Nanobody variants against a MaoC-like domain-containing protein

The target is a MaoC-like domain-containing protein from Hyphomicrobiales, and the sequence used may be only one domain of it. The site combines its N-terminal stretch with a nearby helix and the loop that follows. Every structure here is a model, and every gain, loss or tie is a computational estimate rather than a measurement.

Target sequence: MSGAQTDLPVWVFDDFSPGQPLGNFAITLDDAHLDNWTAIYGERKSNESVPAGMLVAAMMEAYLNAAQPRPPGNIHASQKLVFGRSVKAGDKLEAQVSCLSKERRKERGWVTFGVVLSVEGQDVLNGEIRTIWAR

Starting nanobody (VHH): QVQLVESGGGLVQAGGSLRLSCAASGYTFSNNVMGWFRQAPGKEREGVAAMRLGFGRALYADSVKGRFTISRDKGKNTVYLQMDSLKPEDTATYYCAALVFISLLKQELQWGQGTQVTVSS

The two are predicted to dock like this:
Amino acid sequence: MSGAQTDLPVWVFDDFSPGQPLGNFAITLDDAHLDNWTAIYGERKSNESVPAGMLVAAMMEAYLNAAQPRPPGNIHASQKLVFGRSVKAGDKLEAQVSCLSKERRKERGWVTFGVVLSVEGQDVLNGEIRTIWAR
Amino acid sequence: QVQLVESGGGLVQAGGSLRLSCAASGYTFSNNVMGWFRQAPGKEREGVAAMRLGFGRALYADSVKGRFTISRDKGKNTVYLQMDSLKPEDTATYYCAALVFISLLKQELQWGQGTQVTVSS
Repeated sequence: MSGAQTDLPVWVFDDFSPGQPLGNFAITLDDAHLDNWTAIYGERKSNESVPAGMLVAAMMEAYLNAAQPRPPGNIHASQKLVFGRSVKAGDKLEAQVSCLSKERRKERGWVTFGVVLSVEGQDVLNGEIRTIWAR
Repeated sequence: QVQLVESGGGLVQAGGSLRLSCAASGYTFSNNVMGWFRQAPGKEREGVAAMRLGFGRALYADSVKGRFTISRDKGKNTVYLQMDSLKPEDTATYYCAALVFISLLKQELQWGQGTQVTVSS
């Protein structure tokens, strides 16, 4: 009864260390991804770079795949985004996720994650995701 | 569909060692988490160890830290649980489990039939 279907150990606040790498992920945004985006949002300039919203979605995918398994109840408190070079369809994105910092404040466990998206070693998006970790 | 088959259980004296194996067949992603949980008679299920396939970070229950080690065979869908310094309290049925990500927000836990570990004093 207790512990239901989450009976594997999960990442807790104490498992994080500032500076710690949490995962590397390869992501390709091909024409099919772009066609899906256009079908939903209806805006795409011909021969242009990948929309910023798709880059943010890729950042979130990398972040959500890092530090697993996760406890339920984590809170996404805020984010900061700095965009770099543009990306074209077919470019190979690499996402690097790390723990940037953690701080226990008023009995809340704050963890800040960094996600760097790059193409050929050049920054595409630097994201910081500030969270309250549930355990 | 992932199928999980545990092996390596048995009877061992306190202080001894066992190595459990879990072969996963069917379908796997490098993003999957695999691990072990156990259940003794009359007790609740307890998570023991977990690791992310493809990235290697391992998590352990406090009750087994320093004694148990989870590992993976490179290039194969097999995880191991090395159990050292076994105690009678480690007696349980051990289940291999996989947390399979169907999508970013949807995941399923799957597990095998279990293998018995008995630690005599």

Numbering is sequential along each chain, with no antibody scheme. In the starting model, the binder's CDR2 lies across target residues Pro9 to Trp11, Asp15 and Leu22 to Phe25. CDR1 and CDR3 meet target Gln68 and Pro69, CDR3 also reaches Leu8 and Glu61, and framework Gly47 forms a backbone hydrogen bond with target Asp7. Substitutions are always in the binder. Each variant is built on and compared with the working design, meaning the best so far, which is initially the starting nanobody.

1. V33I/A50M enlarges two small side chains. In CDR1, Val33 rests against target Gln68 and Pro69, while Ala50 in CDR2 only grazes target Leu8 and Pro9. Predicted binding is greatly reduced. The variant has no reliable docked model, so its contacts cannot be read, but there may be little spare room beside these target prolines.

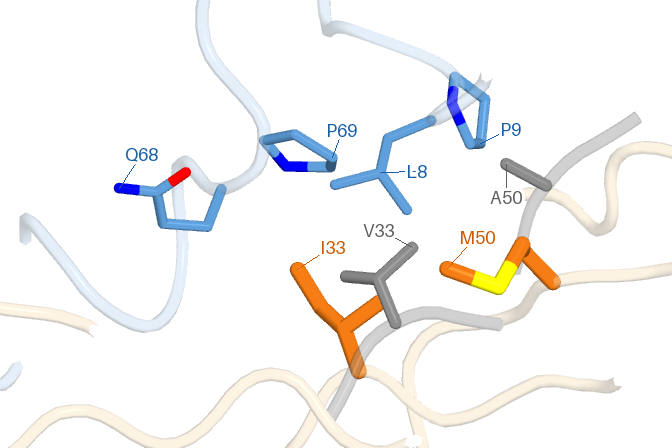
V33I/A50M near target Leu8, Pro9, Gln68 and Pro69, with old side chains in gray, new ones in orange and target residues in blue. Throughout, dashed lines are the polar contacts of just the one model drawn; some don't hold up in repeat predictions, and the text doesn't count them.

2. A50D/L59V alters CDR2 at Ala50, beside target Leu8 and Pro9, and at Leu59, which covers target Pro9, Val10 and Trp11. The predicted effect is strongly negative, and the binder's placement becomes uncertain. Aspartate would put a charge against a nonpolar surface and valine has less reach than leucine, so either could be responsible.

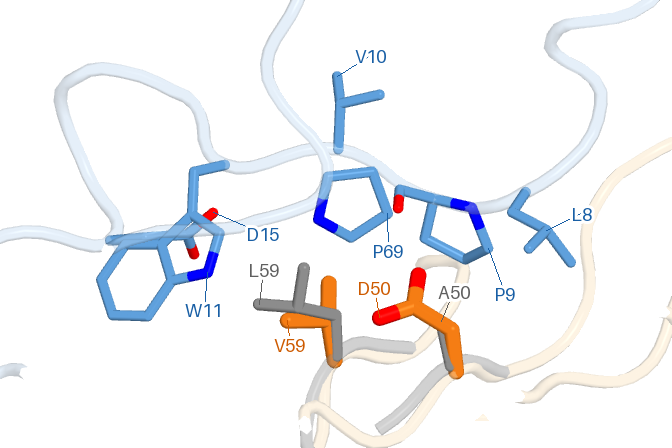
A50D/L59V laid onto the earlier design's pose, with target Leu8 to Trp11, Asp15 and Pro69.

3. V33N/G35M/L109Q replaces Val33, the partner of target Gln68 and Pro69, and two residues at target Leu8: Gly35 in CDR1, which skims it, and Leu109 in CDR3, which lies against it. Computed binding goes down sharply. No dependable pose emerges. Making two hydrophobic contacts polar is a plausible cost, as is adding bulk where glycine had no side chain.

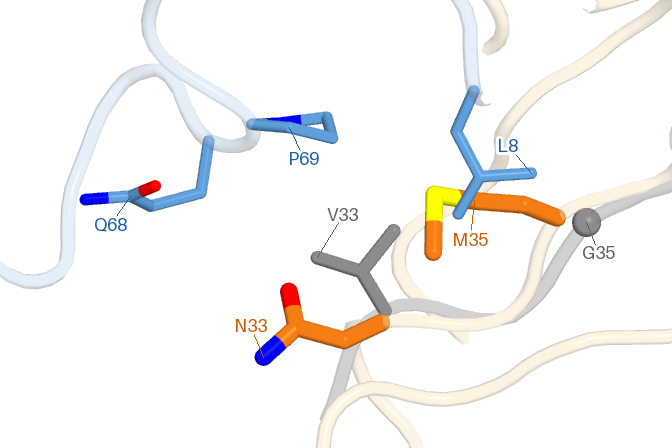
V33N/G35M on the earlier design's pose, with target Leu8, Gln68 and Pro69.

4. R52K/F55L changes two CDR2 contacts. Arg52 touches target Phe25 and Asn65 and hydrogen-bonds to the Asn65 backbone, and Phe55 sits on target Leu22 and Gly23. The variant is a poorer predicted binder, with an unresolved pose. Lysine keeps the charge but lacks arginine's flat, multi-donor guanidinium group, which may matter for holding a backbone carbonyl. Leu55 could also contribute.

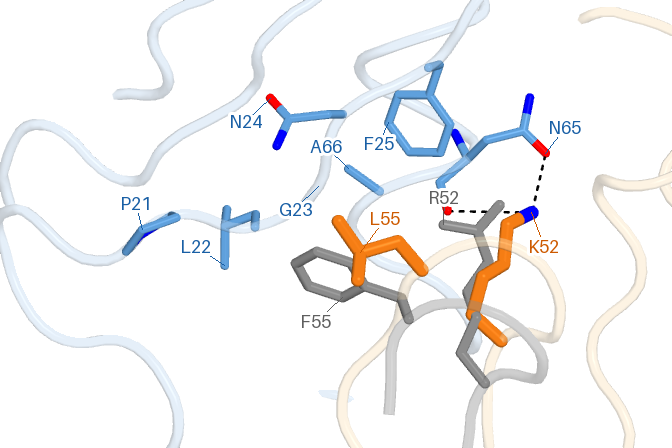
R52K/F55L with target Pro21 to Phe25, Asn65 and Ala66.

5. N31S/L59I/L105I makes a conservative substitution in each CDR. Asn31 brushes target Phe25 and Asn65, Leu59 covers target Pro9 to Trp11, and Leu105 has no consistent partner. The modelled interaction gets weaker, and the complex cannot be modelled with confidence. Leu59 has the most contact to lose, so isoleucine's different branching is a suspect, though it is not tested alone.

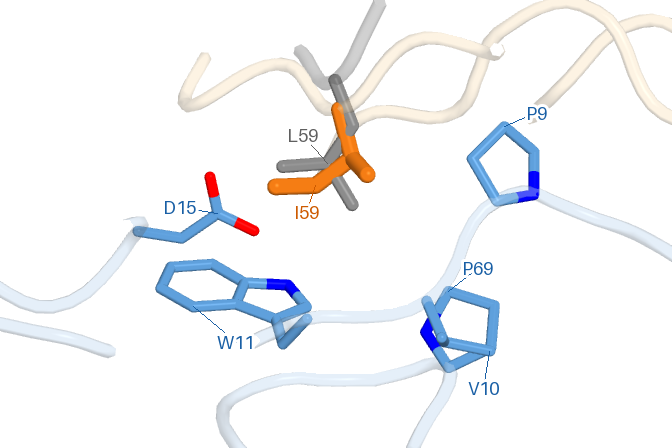
L59I with target Pro9, Val10, Trp11, Asp15 and Pro69.

6. L59F/A97V adds bulk at Leu59, over target Pro9 to Trp11, and at Ala97 in CDR3, which is in marginal contact with target Leu8. This is a much poorer predicted binder, with no trustworthy placement. Both residues stay hydrophobic, so the likelier problem is shape, either at the interface or within the nanobody.

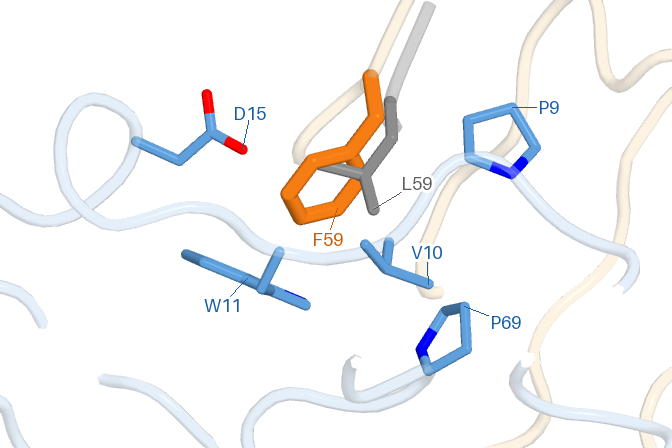
L59F with target Pro9, Val10, Trp11, Asp15 and Pro69.

7. F55I/L104G trims Phe55, which lies on target Leu22 and Gly23, and removes the side chain of CDR3 Leu104, which leans on target Glu61. Predicted binding is reduced by a wide margin, and the pose is undetermined. Glycine would give up the helix contact and might loosen CDR3, but this variant cannot separate the two substitutions.

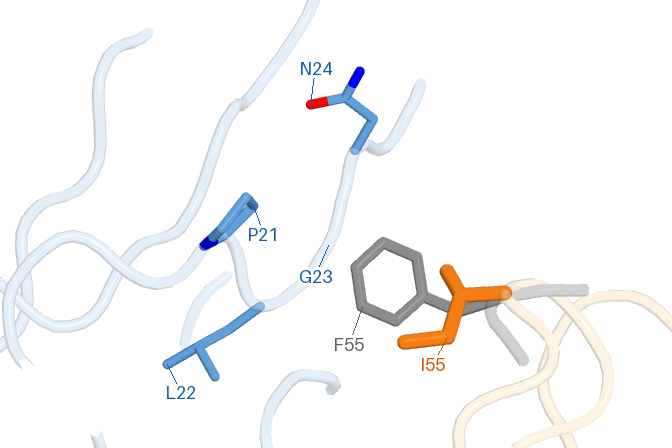
F55I laid onto the earlier design's pose, with target Pro21 to Asn24.

8. F55L/L99F/L105M exchanges three hydrophobic residues. Phe55 meets target Leu22 and Gly23, Leu99 in CDR3 meets target Pro69, and Leu105 is largely clear of the target. The predicted effect is large and negative. Without a credible pose the cause stays open, although a ring at position 99 might crowd Pro69. The working design is still the starting sequence.

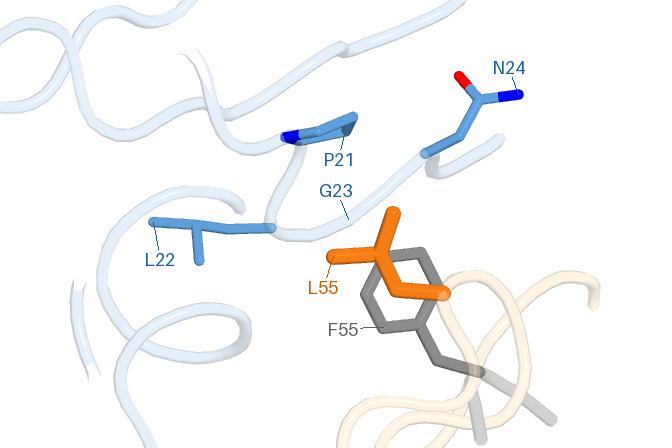
F55L with target Pro21, Leu22, Gly23 and Asn24.

9. G54Q/F55I changes neighbours in CDR2. Gly54 makes no lasting contact, and Phe55 lies on target Leu22 and Gly23. Predicted binding is improved, and both substitutions enter the working design. Gln54 reaches target Asn24 and hydrogen-bonds to its backbone, while Ile55 keeps the Leu22 contact. Binder Arg52 leaves the surface of target Asn65 and bonds to the Ala66 backbone, and binder Phe101 now touches Asn65. A glutamine amide suits an exposed strand backbone and probably helps. Since F55I also appears in variant 7, its effect there may have depended on the accompanying glycine or on lacking Gln54.

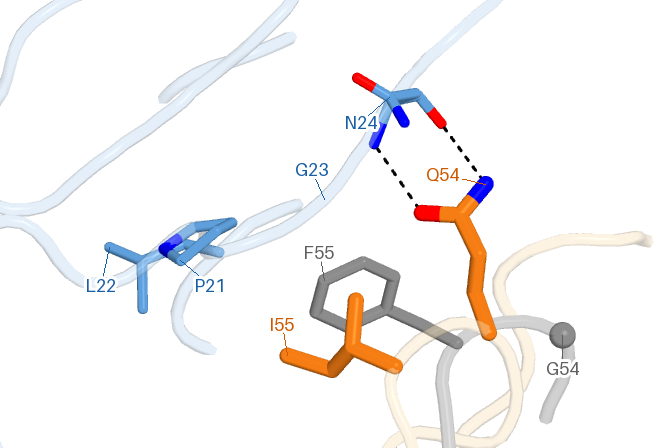
G54Q/F55I with target Pro21, Leu22, Gly23 and Asn24.

10. Q54R/I55L revisits the same pair, with Gln54 bonded to the target Asn24 backbone and Ile55 against target Leu22. The modelled interaction gets much weaker, and no settled pose remains. Arginine is longer than glutamine and cannot accept a hydrogen bond through its side chain, so it may fit this strand poorly. Leu55 is also suspect, having featured in the losses of variants 4 and 8.

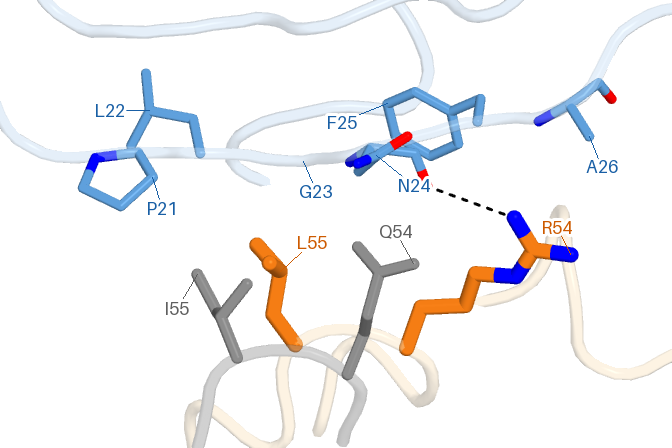
Q54R/I55L with the target segment from Pro21 to Ala26.

11. A50P/L59Y/L105T acts on residues whose contacts have grown in the working design. Ala50 now presses on target Leu8, Leu59 reaches target Asp15 as well as Pro9 to Trp11, and Leu105 just meets target Leu64. Computed binding goes down steeply, leaving the docking uncertain. Proline may distort the binder's strand at position 50, and tyrosine may be too large at 59.

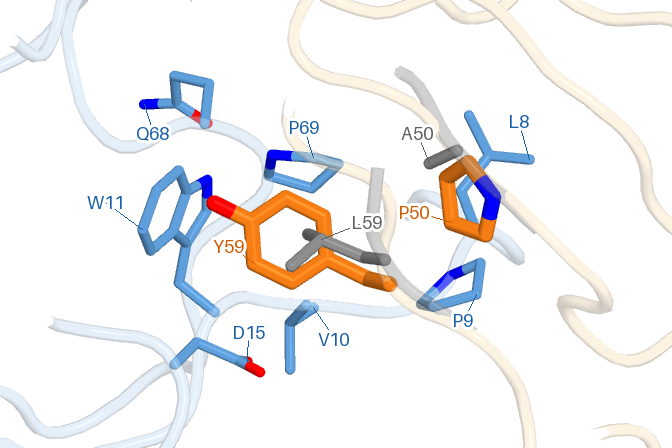
A50P/L59Y on the earlier design's pose, with target Leu8 to Trp11, Asp15, Gln68 and Pro69.

12. F101W/L104V changes CDR3 along the target helix, where Phe101 contacts Asn65 and Gln68, and Leu104 contacts Glu61. The predicted effect is negative. Trp101 touches target Leu64 and Asn65 and hydrogen-bonds to the latter, but Val104 no longer holds the target, and binder Arg52 loses its bond to the Ala66 backbone. The new hydrogen bond apparently does not make up for what is lost.

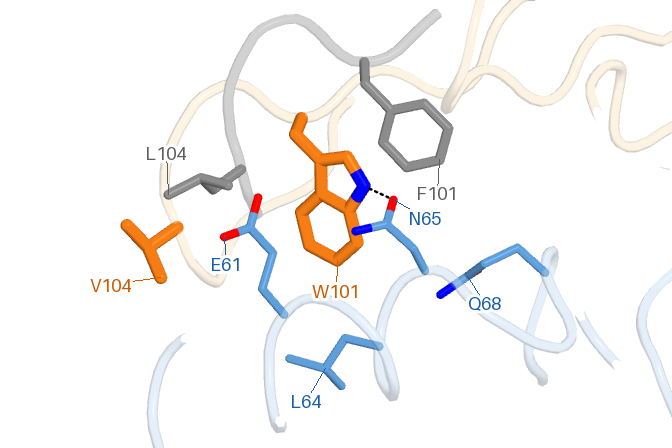
F101W/L104V with target Glu61, Leu64, Asn65 and Gln68.

13. N31K/L59F/L104M replaces Asn31, now against target Phe25, together with Leu59 on the Pro9 to Trp11 patch and Leu104 on target Glu61. The result is a far poorer predicted binder whose position cannot be fixed. With variants 6 and 11, this suggests that rings fit badly at position 59, although other substitutions accompany them each time.

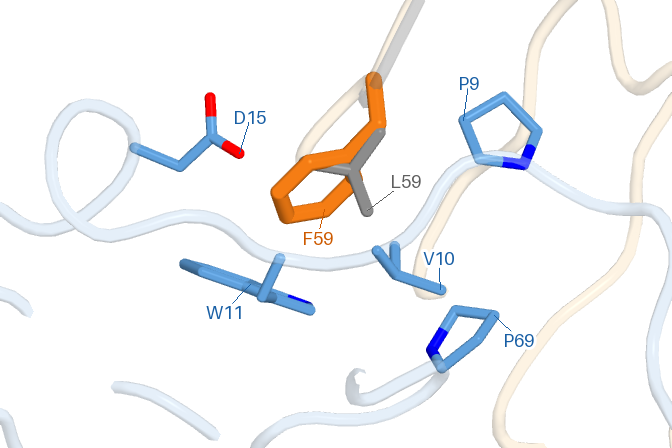
L59F laid onto the earlier design's pose, with target Pro9 to Trp11, Asp15 and Pro69.

14. L99A/L104F shrinks one CDR3 leucine and enlarges another. Here Leu99 touches target Gln68, and Leu104 touches target Glu61. Predicted binding is essentially unchanged, so neither substitution is kept. Ala99 falls out of contact, and Phe104 settles against target Leu64, a natural hydrophobic partner. A gain and a loss may cancel, or both positions may tolerate these changes.

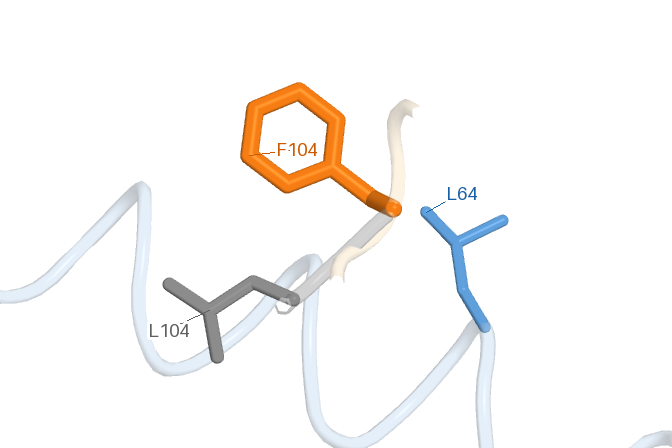
L104F beside target Leu64, with the old binder laid onto the new pose.

15. N31R/R52S/L59I alters Asn31 on target Phe25, Leu59 on target Pro9 to Trp11 and Asp15, and Arg52, which bonds to the backbones of target Leu22 and Ala66. Computed binding goes down heavily. The nanobody docks differently: Arg31 still meets target Phe25, but Ser52 lies on Pro9 and Ile59 moves to Asp7, Leu8 and Pro9. Serine is too short to bridge two target segments as arginine does, which plausibly allows the rearrangement.

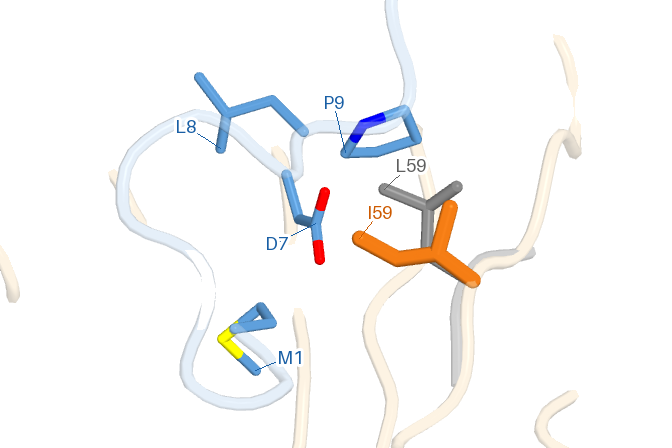
L59I with target Met1, Asp7, Leu8 and Pro9, the old binder laid onto the new pose.

16. R57Y/F101Y/L105F places an aromatic residue at three positions. In CDR2, Arg57 lies on target Trp11 and bonds to the Asp15 backbone. In CDR3, Phe101 contacts target Asn65 and Gln68, and Leu105 grazes target Leu64. Predicted binding is greatly improved, and all three are carried into the working design. Tyr57 keeps the old interactions and adds close contact and a side-chain hydrogen bond with Asp15. Phe105 sits firmly on Leu64, while Tyr101 only skims target Glu61. Binder Arg52 and Ile55 now also touch Trp11, and Leu99 reaches target Gln5. Tyrosine offers a ring for the tryptophan and a hydroxyl for the aspartate, so it and Phe105 are likely contributors, though none is isolated.

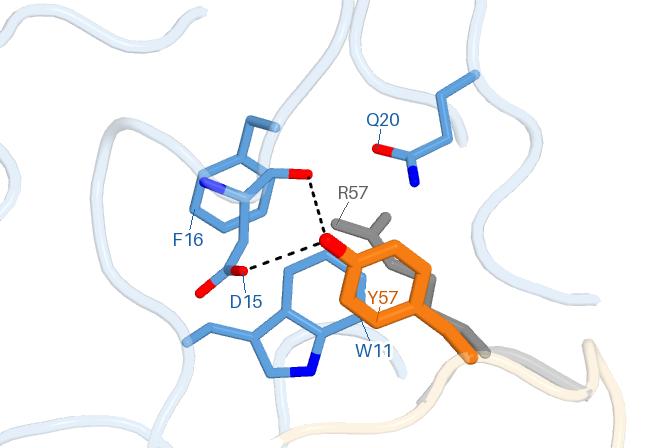
R57Y with target Trp11, Asp15, Phe16 and Gln20.

17. G35K/Y57N/L59I replaces Gly35 near target Leu8, Tyr57 on target Trp11 and Asp15, and Leu59 on the adjoining patch. The modelled interaction gets far weaker, and the pose shifts. Asn57 still touches Trp11 but trades Asp15 for hydrogen bonds to target Gln20 and the Pro21 backbone. Lys35 finds no stable partner, whereas Ile59 keeps leucine's partners. Binder Asn31 and Arg52 gain bonds to the target Asn24 and Asn65 backbones, but Val33 leaves Gln68 and Pro69, and framework Arg45 loses its salt bridge to target Asp7. Losing the tyrosine or fitting a lysine into a glycine's space could explain the shift.

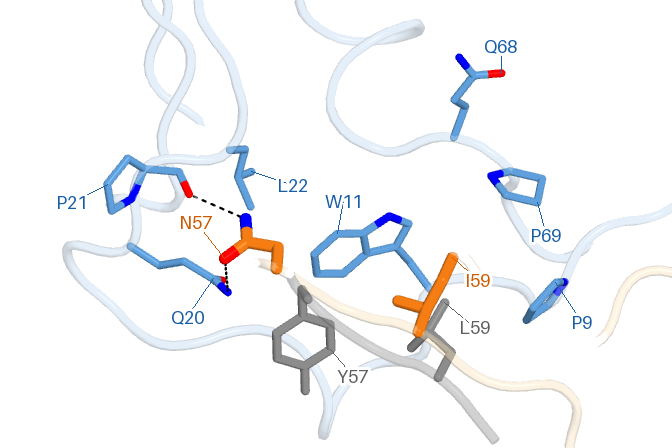
Y57N/L59I with target Pro9, Trp11, Gln20 to Leu22, Gln68 and Pro69.

The best design is variant 16, which carries G54Q/F55I/R57Y/F101Y/L105F. It is a far better predicted binder than the starting nanobody, and its interface is modelled with confidence.

Final sequence: QVQLVESGGGLVQAGGSLRLSCAASGYTFSNNVMGWFRQAPGKEREGVAAMRLQIGYALYADSVKGRFTISRDKGKNTVYLQMDSLKPEDTATYYCAALVYISLFKQELQWGQGTQVTVSS

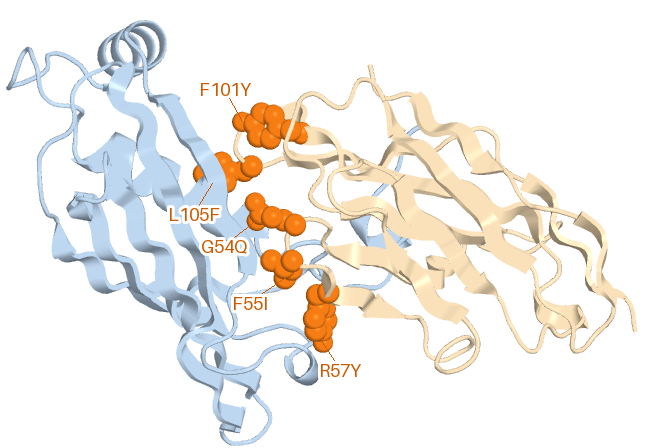
The whole final complex, with the target in pale blue, the binder in pale orange and side chains that differ from the start as orange spheres.

The predictions favor a CDR2 that combines hydrophobic cover with well-placed hydrogen bonds. Around target Trp11, that means tyrosine at binder position 57 to engage Asp15, isoleucine at 55 against Leu22, and leucine at 59 over Pro9 and Val10. Arginine at 52 bridges the target Leu22 and Ala66 backbones, and glutamine at 54 binds the Asn24 backbone.

Along the target helix, the models favor sizeable hydrophobic side chains, with binder Leu104 at Glu61 and Phe105 at Leu64. Near target Leu8 and Pro69 they favor compact ones, namely Val33, Gly35 and Ala50. Unchanged binder residues complete the interface: Arg45 and Gly47 hold target Asp7, Asn32 and Gln107 bond to Asn65, Leu99 covers Gln68 and Pro69, and Glu108, Leu109 and Trp111 line the target's N-terminus.

The predictions argue against bulk or charge at binder positions 35 and 50, and against replacing Val33, Arg52 or Leu59, putting leucine at 55, or shortening the side chain at 104. Every variant changes several residues, so these preferences are inferences from combinations.